The target is a eukaryotic tautomerase.

Target sequence: MPTVTIDTSATIADTAVPELINAMSLVLSKAAGAPPEHVHINLRTACTMTWGSKLGGRDGNPHTAQLRLTLGSPLEAAPKNAIITGICELLAPHVPKASTQFYFENVSIDNLAIDGLLLPDLIARDAPKA

Starting antibody Fv: VH: QVQLQQSGAELVKPGASVKLSCKASGYTFTKYLMYWVKQRPGQGLEWIGEIFPFNDDINFNEKFKSKATLTVDKSSSTAYMQLSSLTSEDSAVYYCTRYNSDSYWGQGTLVTVSA VL: DIQMTQSPASLSVSVGETVTITCRASENIMFNLAWYQQKQGKSPQLLVYAASKLADGVPSRFSGSGSGTQYSLKINSLQSEDFGSYYCQHYSKYPNTFGGGTKLEIK

The two are predicted to dock like this:
Amino acid sequence: MPTVTIDTSATIADTAVPELINAMSLVLSKAAGAPPEHVHINLRTACTMTWGSKLGGRDGNPHTAQLRLTLGSPLEAAPKNAIITGICELLAPHVPKASTQFYFENVSIDNLAIDGLLLPDLIARDAPKA
Amino acid sequence: QVQLQQSGAELVKPGASVKLSCKASGYTFTKYLMYWVKQRPGQGLEWIGEIFPFNDDINFNEKFKSKATLTVDKSSSTAYMQLSSLTSEDSAVYYCTRYNSDSYWGQGTLVTVSA
Amino acid sequence: DIQMTQSPASLSVSVGETVTITCRASENIMFNLAWYQQKQGKSPQLLVYAASKLADGVPSRFSGSGSGTQYSLKINSLQSEDFGSYYCQHYSKYPNTFGGGTKLEIK
């Protein structure tokens, strides 16, 4: 289950957020090989952030964004590039690509929990009966 | 309001091709996935495949990969599905639907393949 | 591909009865399951997503449940407008296959 936290200094209109998130989920889904429903996005806008030691989006300084992607296994360069290109294009109305940073991190499924269980325990609980 | 308006019924001969259209309105066409679904008379639903208009990414049910071609025209907000080498097995209602949000389906296009 | 086995294939019931329709997936689908209703001559409409969440405007007499490979749609106190066909669909991985459907008919 890919998880993405996005921090940006930019303000994004509430009416534009649903379609933006949906499109981002589809870009991530294709590249990570997971259904869009397995992609989870935290979008935080209007953040106090610096770029080049100045506040993003103030006094002529560009807006900035940081994306932290948590994945169950490492991606090859081509899928990473697809994510970077697609997300930068989707964010382009709000944040220049030159001030958009991406961090790719990996977390074993053994360290993921949902429904009050570690993922391996959840899978074992819900396995088909013999 | 979100609407998916599909092209009209088709009566075609075996071996021909047909191109079905699905015109979207009321939302940003490039930001949502478009699904295609087949329903033969008196039978259930089959997922044919999907296209993401943002970048033309396509995923197919392997069963339909050689039968169907999915395209979009961003300028007209229209998705297309071409069905080739038609046989009687292709006689069905075909739906387009906007995936991963509310339930928005086209009205369906009846394709009848008859000698 | 994940196979979805939906049962029963058809059901003849009276208004006011409680109905349960089931879907079994050939592997764990992690709550990635939707239920659709299709009335005669109409397009399918979403009832339930994420196994248990009602779509907007769906009456509370509908409920979804299940986990892993076993999922159910329950209709309490059946109404005359509830007759039609019902389909489950998983979206855990490609292809996002449908169950075979359940036709709900007036007894």
């Amino acid at each position: 289950m890919p998880t993405v936290t996005i921090d940006t200094s930019a303000t994004i209109a509430d009416t534009a957020v649903p379609e933006l998130i949906n499109a981002m989920s589809l870009v991530l889904s294709k590249a990570a090989g997971a259904p869009p429903e397995h992609v989870h996005i935290n979008l935080r806008t209007a953040c106090t952030m610096t770029w080049g030691s100045k506040l993003g989006g103030r006094d002529g300084n560009p807006h900035t964004a940081q994306l932290r992607l948590t994945l169950g296994s490492p991606l090859e360069a081509a899928p990473k590039n697809a994510i970077i290109t697609g997300i930068c294009e989707l964010l382009a109305p709000h944040v220049p690509k030159a001030s958009t940073q991406f961090y790719f991190e990996n977390v074993s499924i053994d360290n993921l929990a949902i429904d009050g269980l570690l993922l391996p325990d959840l899978i074992a609980r819900d396995a088909p009966k013999a | 309001q979100v609407q998916l308006q599909q092209s009209g019924a088709e009566l075609v001969k075996p071996g021909a091709s047909v191109k079905l259209s699905c015109k979207a309105s009321g939302y940003t066409f490039t930001k949502y996935l478009m699904y295609w679904v087949k329903q033969r008379p008196g039978q259930g639903l089959e997922w044919i495949g999907e296209i993401f208009p943002f970048n033309d990414d396509i995923n197919f049910n392997e069963k339909f990969k050689s039968k169907a071609t999915l395209t979009v025209d961003k300028s007209s907000s229209t998705a297309y599905m071409q069905l080739s080498s038609l046989t009687s097995e292709d006689s069905a209602v075909y739906y387009c639907t906007r995936y991963n949000s509310d339930s928005y389906w086209g009205q369906g296009t009846l394709v009848t393949v008859s000698a | 591909d994940i196979q979805m086995t939906q049962s029963p294939a058809s059901l003849s019931v009276s208004v006011g009865e409680t109905v349960t329709i089931t879907c079994r997936a050939s592997e764990n689908i992690m709550f990635n399951l939707a239920w659709y209703q299709q009335k005669q001559g109409k397009s399918p409409q979403l009832l339930v997503y994420a196994a248990s969440k009602l779509a907007d405007g769906v009456p509370s007499r509908f409920s979804g449940s299940g986990s892993g490979t076993q999922y159910s749609l329950k209709i309490n106190s059946l109404q005359s407008e509830d007759f039609g066909s019902y389909y489950c669909q998983h979206y855990s991985k490609y292809p996002n296959t449908f169950g075979g459907g359940t036709k709900l008919e007036i007894k």

All structures and binding outcomes here were predicted by computation, and none was measured.

The first mutant, heavy-chain F54Y (numbering runs sequentially along each chain), ranked worse than the starting design, which served as the reference. Phe54, in CDR-H2, had rested against the target's Val27, Gly86, Glu89 and Leu90. Tyrosine adds a hydroxyl that may be hard to accommodate in this largely nonpolar patch, but the mutant had no reliable pose to check that against.

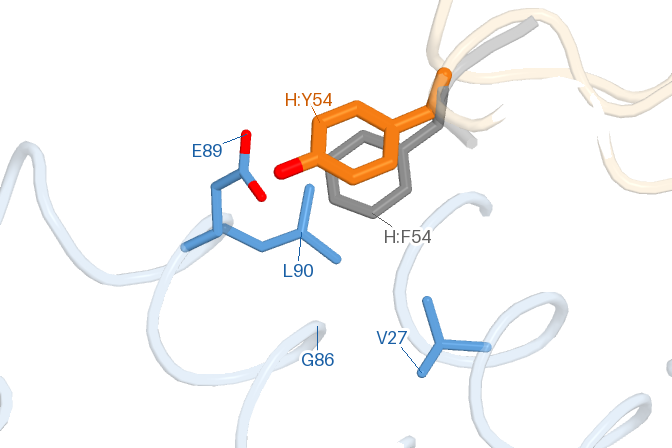
Heavy-chain F54Y overlaid on the reference pose near target Val27, Gly86, Glu89 and Leu90, with the old side chain gray, the new one orange and target residues blue. Here and below, any dashes link polar atoms that lie close in one sampled model; the description keeps to bonds found in a majority of the models.

Combining heavy-chain Y32H, F54Y and I58L was disfavored by the calculation. Tyr32, in CDR-H1, had lain against the target's Glu19 and Asn22, while Ile58 only grazed its Lys30. The complex could not be modelled with confidence, and since F54Y had ranked worse alone, the other two mutations could not be judged.

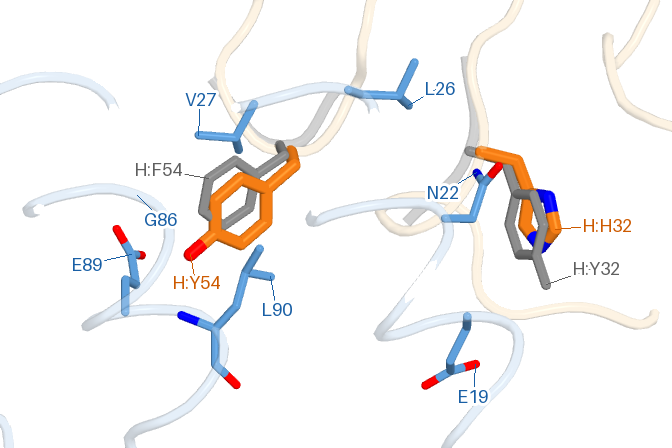
Heavy-chain F54Y and Y32H overlaid on the reference pose near target Glu19, Asn22, Val27 and Leu90.

Heavy-chain F54L with light-chain N28T and F31P ranked worse. Both light-chain positions sat in CDR-L1 at the edge of the interface, Asn28 brushing the target's Leu122, Ile123 and Asp126, and Phe31 its Asp115. Leucine offers less surface than phenylalanine and proline restricts a loop's backbone, but no dependable pose emerged and no single mutation could be blamed.

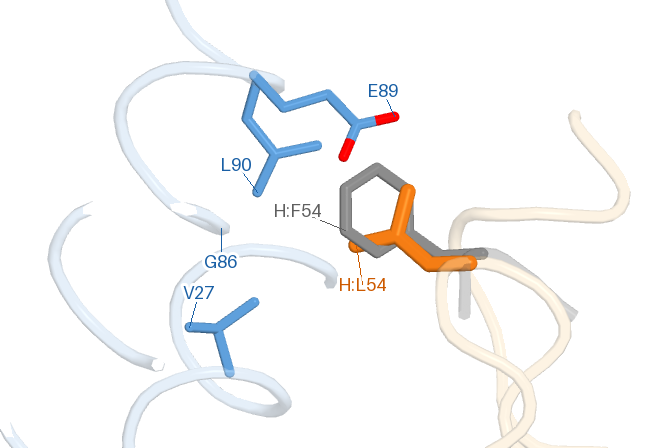
Heavy-chain F54L beside target Val27, Gly86, Glu89 and Leu90.

Heavy-chain Y32I was predicted to be harmful. A branched isoleucine may be a poor substitute for the flat ring that had covered the target's Glu19 and Asn22, though the mutant's placement was too uncertain to say.

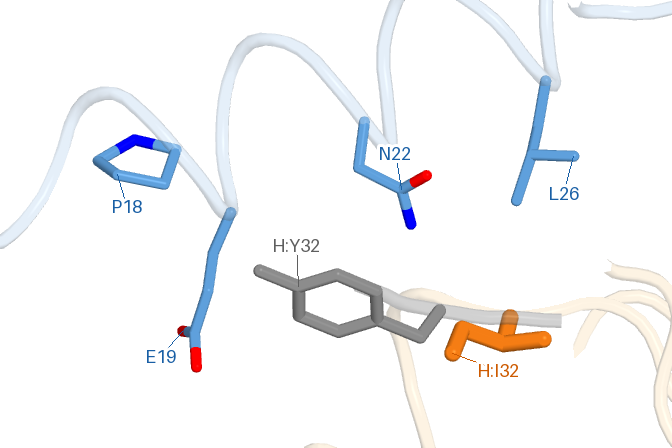
Heavy-chain Y32I beside target Pro18, Glu19, Asn22 and Leu26.

The calculation disfavored heavy-chain K31E and F54N together with light-chain Y91H. Lys31, in CDR-H1, had formed a salt bridge with the target's Glu19, so glutamate would put like charges together. The mutant also lost the nonpolar ring at position 54 and changed Tyr91, a CDR-L3 residue touching the target's Glu37. With no trustworthy pose, these effects could not be separated.

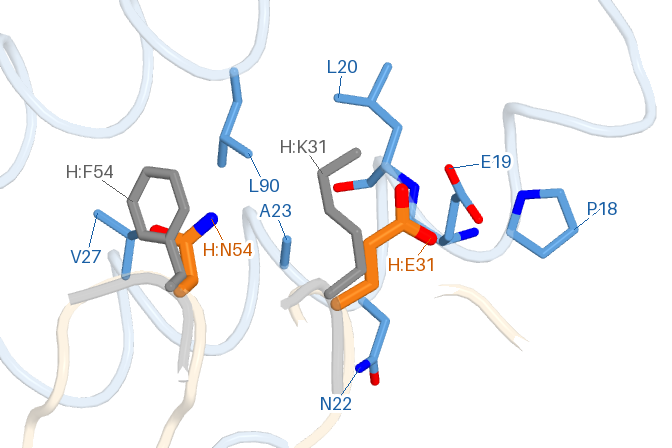
Heavy-chain K31E and F54N overlaid on the reference pose near target Glu19, Ala23, Val27 and Leu90.

Light-chain N28Y ranked worse. Asn28 had made only glancing contact with the target's helix around Ile123, and the mutant could not be placed confidently, so the contacts left this result unexplained.

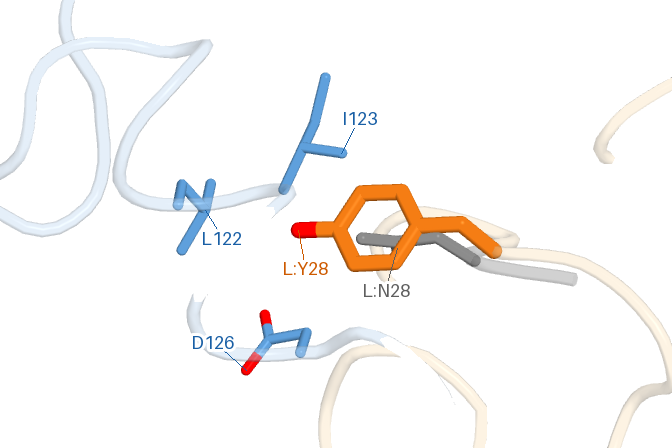
Light-chain N28Y overlaid on the reference pose near target Leu122, Ile123 and Asp126.

Heavy-chain F54S was predicted to be harmful. Small, polar serine would probably leave bare the patch around the target's Val27 and Leu90 that phenylalanine had covered. The pose was again uncertain, and the starting design remained the reference.

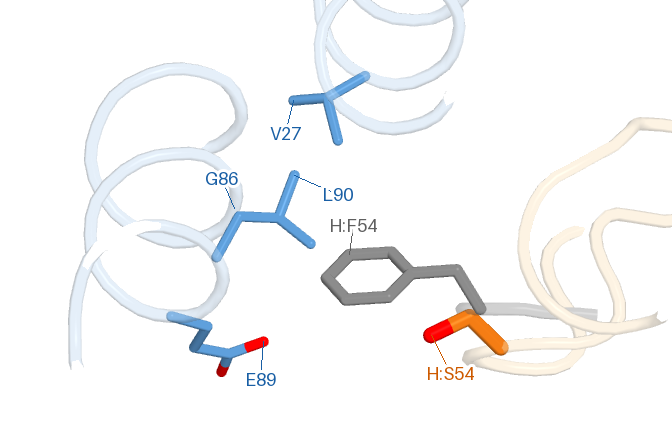
Heavy-chain F54S beside target Val27, Gly86, Glu89 and Leu90.

Heavy-chain K31H ranked far better. Histidine gave up the salt bridge with the target's Glu19 but kept lysine's packing against Glu19, Ala23 and Leu90, along with the backbone hydrogen bond to Asn22. Nearby, heavy-chain Thr28 gained a backbone hydrogen bond to Glu19, and the target's Lys30 picked up a salt bridge from heavy-chain Glu50 and packing from Phe52. Heavy-chain Tyr99 loosened from the target's Glu37, and light-chain Met30 from its Leu122. A compact ring may have let the heavy chain settle more closely along the target helix running from Glu19 to Lys30. This mutant became the reference.

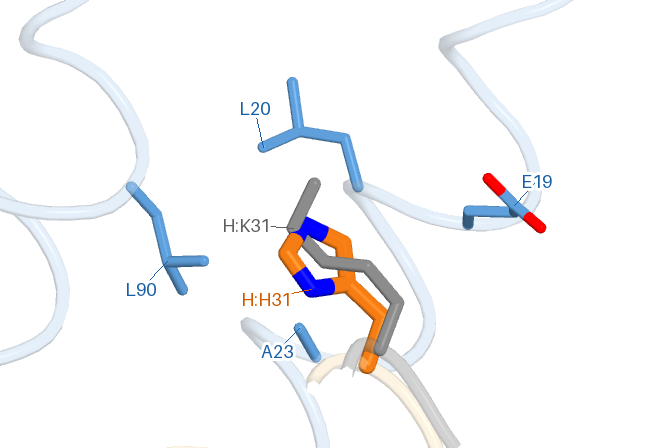
Heavy-chain K31H beside target Glu19, Leu20, Ala23 and Leu90.

Light-chain M30W left the ranking about the same. Met30, in CDR-L1, had only skimmed the target's His38, whereas the larger tryptophan reached Ile123 and Asp126. That extra contact brought no clear predicted gain, and the mutation was not kept.

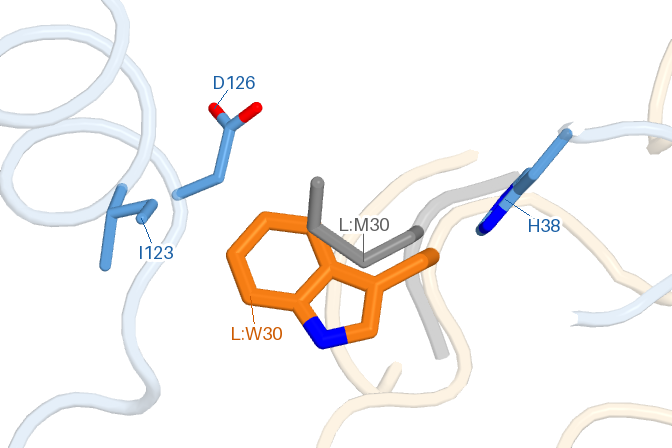
Light-chain M30W beside target His38, Ile123 and Asp126.

Heavy-chain F54L and Y99Q with light-chain Y91S were predicted to be harmless as a set. Leu54 held on to the target's Glu89 and Leu90 but lost Gly86 and Val27, and heavy-chain Phe52 took up the Val27 contact. Gln99, in CDR-H3, found no steady partner, while Ser91 replaced packing on the target's Glu37 with a hydrogen bond. These trades may have balanced out, and the reference was unchanged.

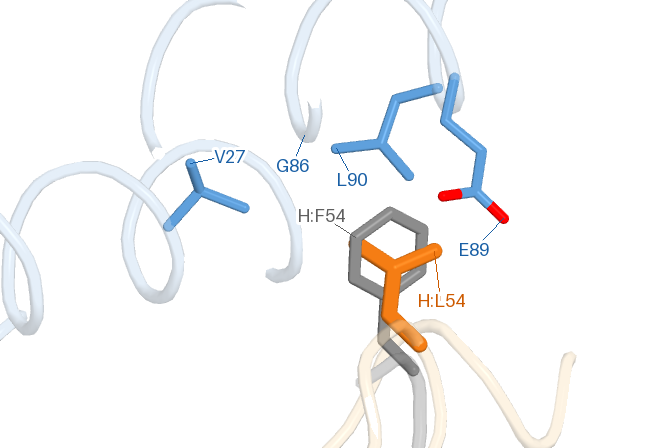
Heavy-chain F54L next to target Val27, Gly86, Glu89 and Leu90.

Light-chain N28M ranked level with the reference and was not adopted. In this background, Asn28 touched the target's Asp126 and hydrogen-bonded to its backbone. Methionine exchanged that bond for broader packing on Ile123, Asp126 and Ala127, apparently an even trade.

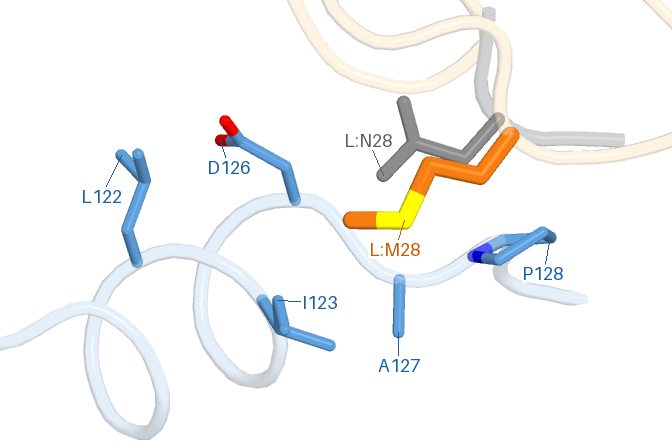
Light-chain N28M beside target Ile123, Asp126 and Ala127.

Heavy-chain Y99Q alone was predicted to be neutral. Tyr99 had little hold on the target's Glu37 by then, so there was probably little to lose. Glutamine made no lasting contact, heavy-chain His31 slipped off the target's Leu90, and the reference stood.

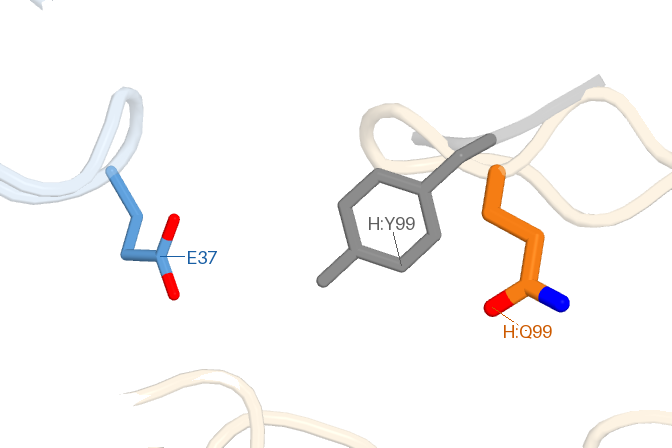
Heavy-chain Y99Q beside target Glu37.

The calculation was indifferent to light-chain Y91H. Tyrosine had packed against the target's Glu37, while the smaller histidine only brushed Pro35 and Glu37. The tyrosine stayed, though its packing seemed dispensable in this background.

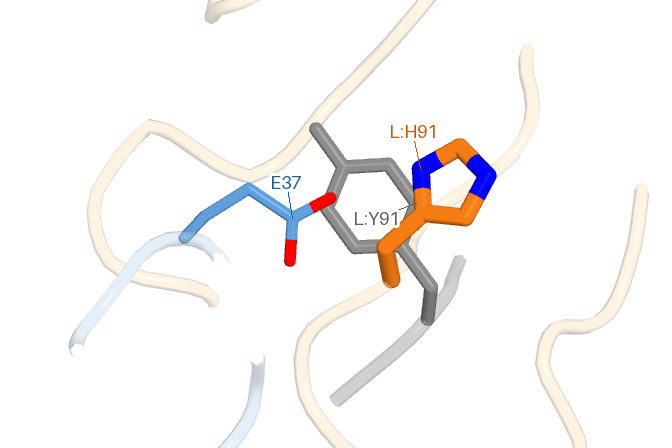
Light-chain Y91H beside target Glu37.

Heavy-chain Y99Q with light-chain M30W and S92F was strongly favored by the calculation. Phe92, in CDR-L3, packed against the target's Pro35, which serine had hardly reached, and aromatic rings generally sit well on proline. Trp30 now packed on the target's His38 and Ile123 and made a backbone hydrogen bond with His38, while Gln99 hydrogen-bonded to its Asn22. Light-chain Asn32 and Ala50 closed in on the target's Glu37, with Asn32 bonding to its backbone, and light-chain Thr69 lost contact with Pro128.

Y99Q and M30W had each been neutral alone, but S92F was never tried alone, so the gain could have come from it or from the combination. All three were carried into the new reference.

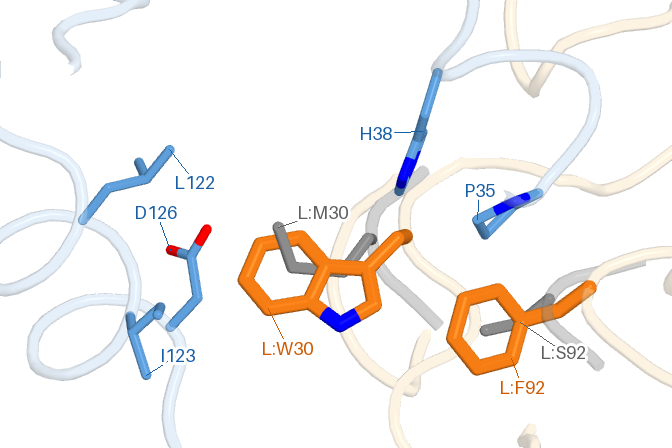
Light-chain M30W and S92F beside target Pro35, His38 and Ile123.

Heavy-chain D57M ranked far worse. Asp57, in CDR-H2, had formed a salt bridge with the target's Lys30, and uncharged methionine could only pack against it. Heavy-chain Phe52 also lost Lys30, and light-chain Asn32 and Ala50 lost their hydrogen bond and packing, respectively, at the target's Glu37. The charge pair may therefore have helped position both chains, and the aspartate was retained.

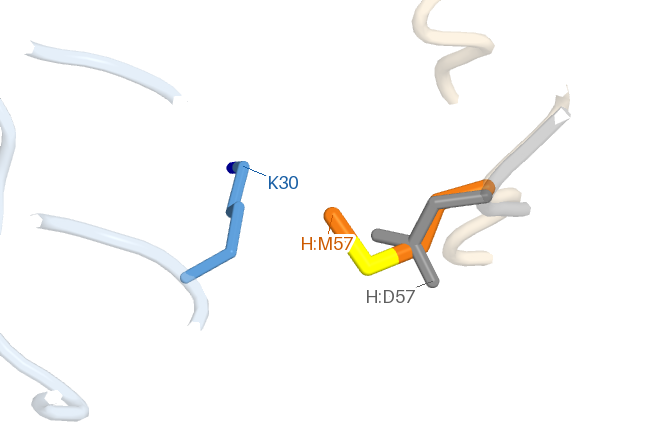
Heavy-chain D57M beside target Lys30.

The best design overall carried heavy-chain K31H and Y99Q with light-chain M30W and S92F. It ranked far better than the start and had a confidently predicted interface.

Final design: VH: QVQLQQSGAELVKPGASVKLSCKASGYTFTHYLMYWVKQRPGQGLEWIGEIFPFNDDINFNEKFKSKATLTVDKSSSTAYMQLSSLTSEDSAVYYCTRQNSDSYWGQGTLVTVSA VL: DIQMTQSPASLSVSVGETVTITCRASENIWFNLAWYQQKQGKSPQLLVYAASKLADGVPSRFSGSGSGTQYSLKINSLQSEDFGSYYCQHYFKYPNTFGGGTKLEIK

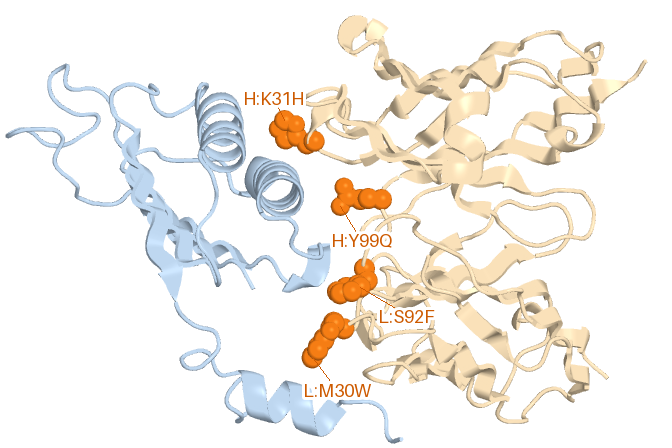
The final complex, with the target pale blue, the binder pale orange and the side chains that differ from the start shown as orange spheres.

The predictions favored a heavy chain fitted along the target helix from Glu19 to Lys30, with histidine at position 31, tyrosine at 32, and nonpolar Leu33 and Phe52 over the target's Leu26. They favored acidic partners for the target's Lys30, supplied by heavy-chain Glu50 and Asp57, and a nonpolar side chain at heavy-chain 54 facing Val27 and Leu90. Phenylalanine served there, and leucine was tolerated in one combination.

On the light chain, the calculation favored aromatic Trp30 and Phe92 against the target's His38, Ile123 and Pro35, as a set with heavy-chain Gln99 reaching Asn22. Light-chain Asn32, Ala50 and Tyr91 surrounded the target's Glu37, and position 91 accepted smaller polar residues once heavy-chain His31 was present. The changes to avoid, by these predictions, were losing the charge at heavy-chain 57, polar replacements at heavy-chain 54, isoleucine at heavy-chain 32 and tyrosine at light-chain 28, though all but the first were tried only in the starting design.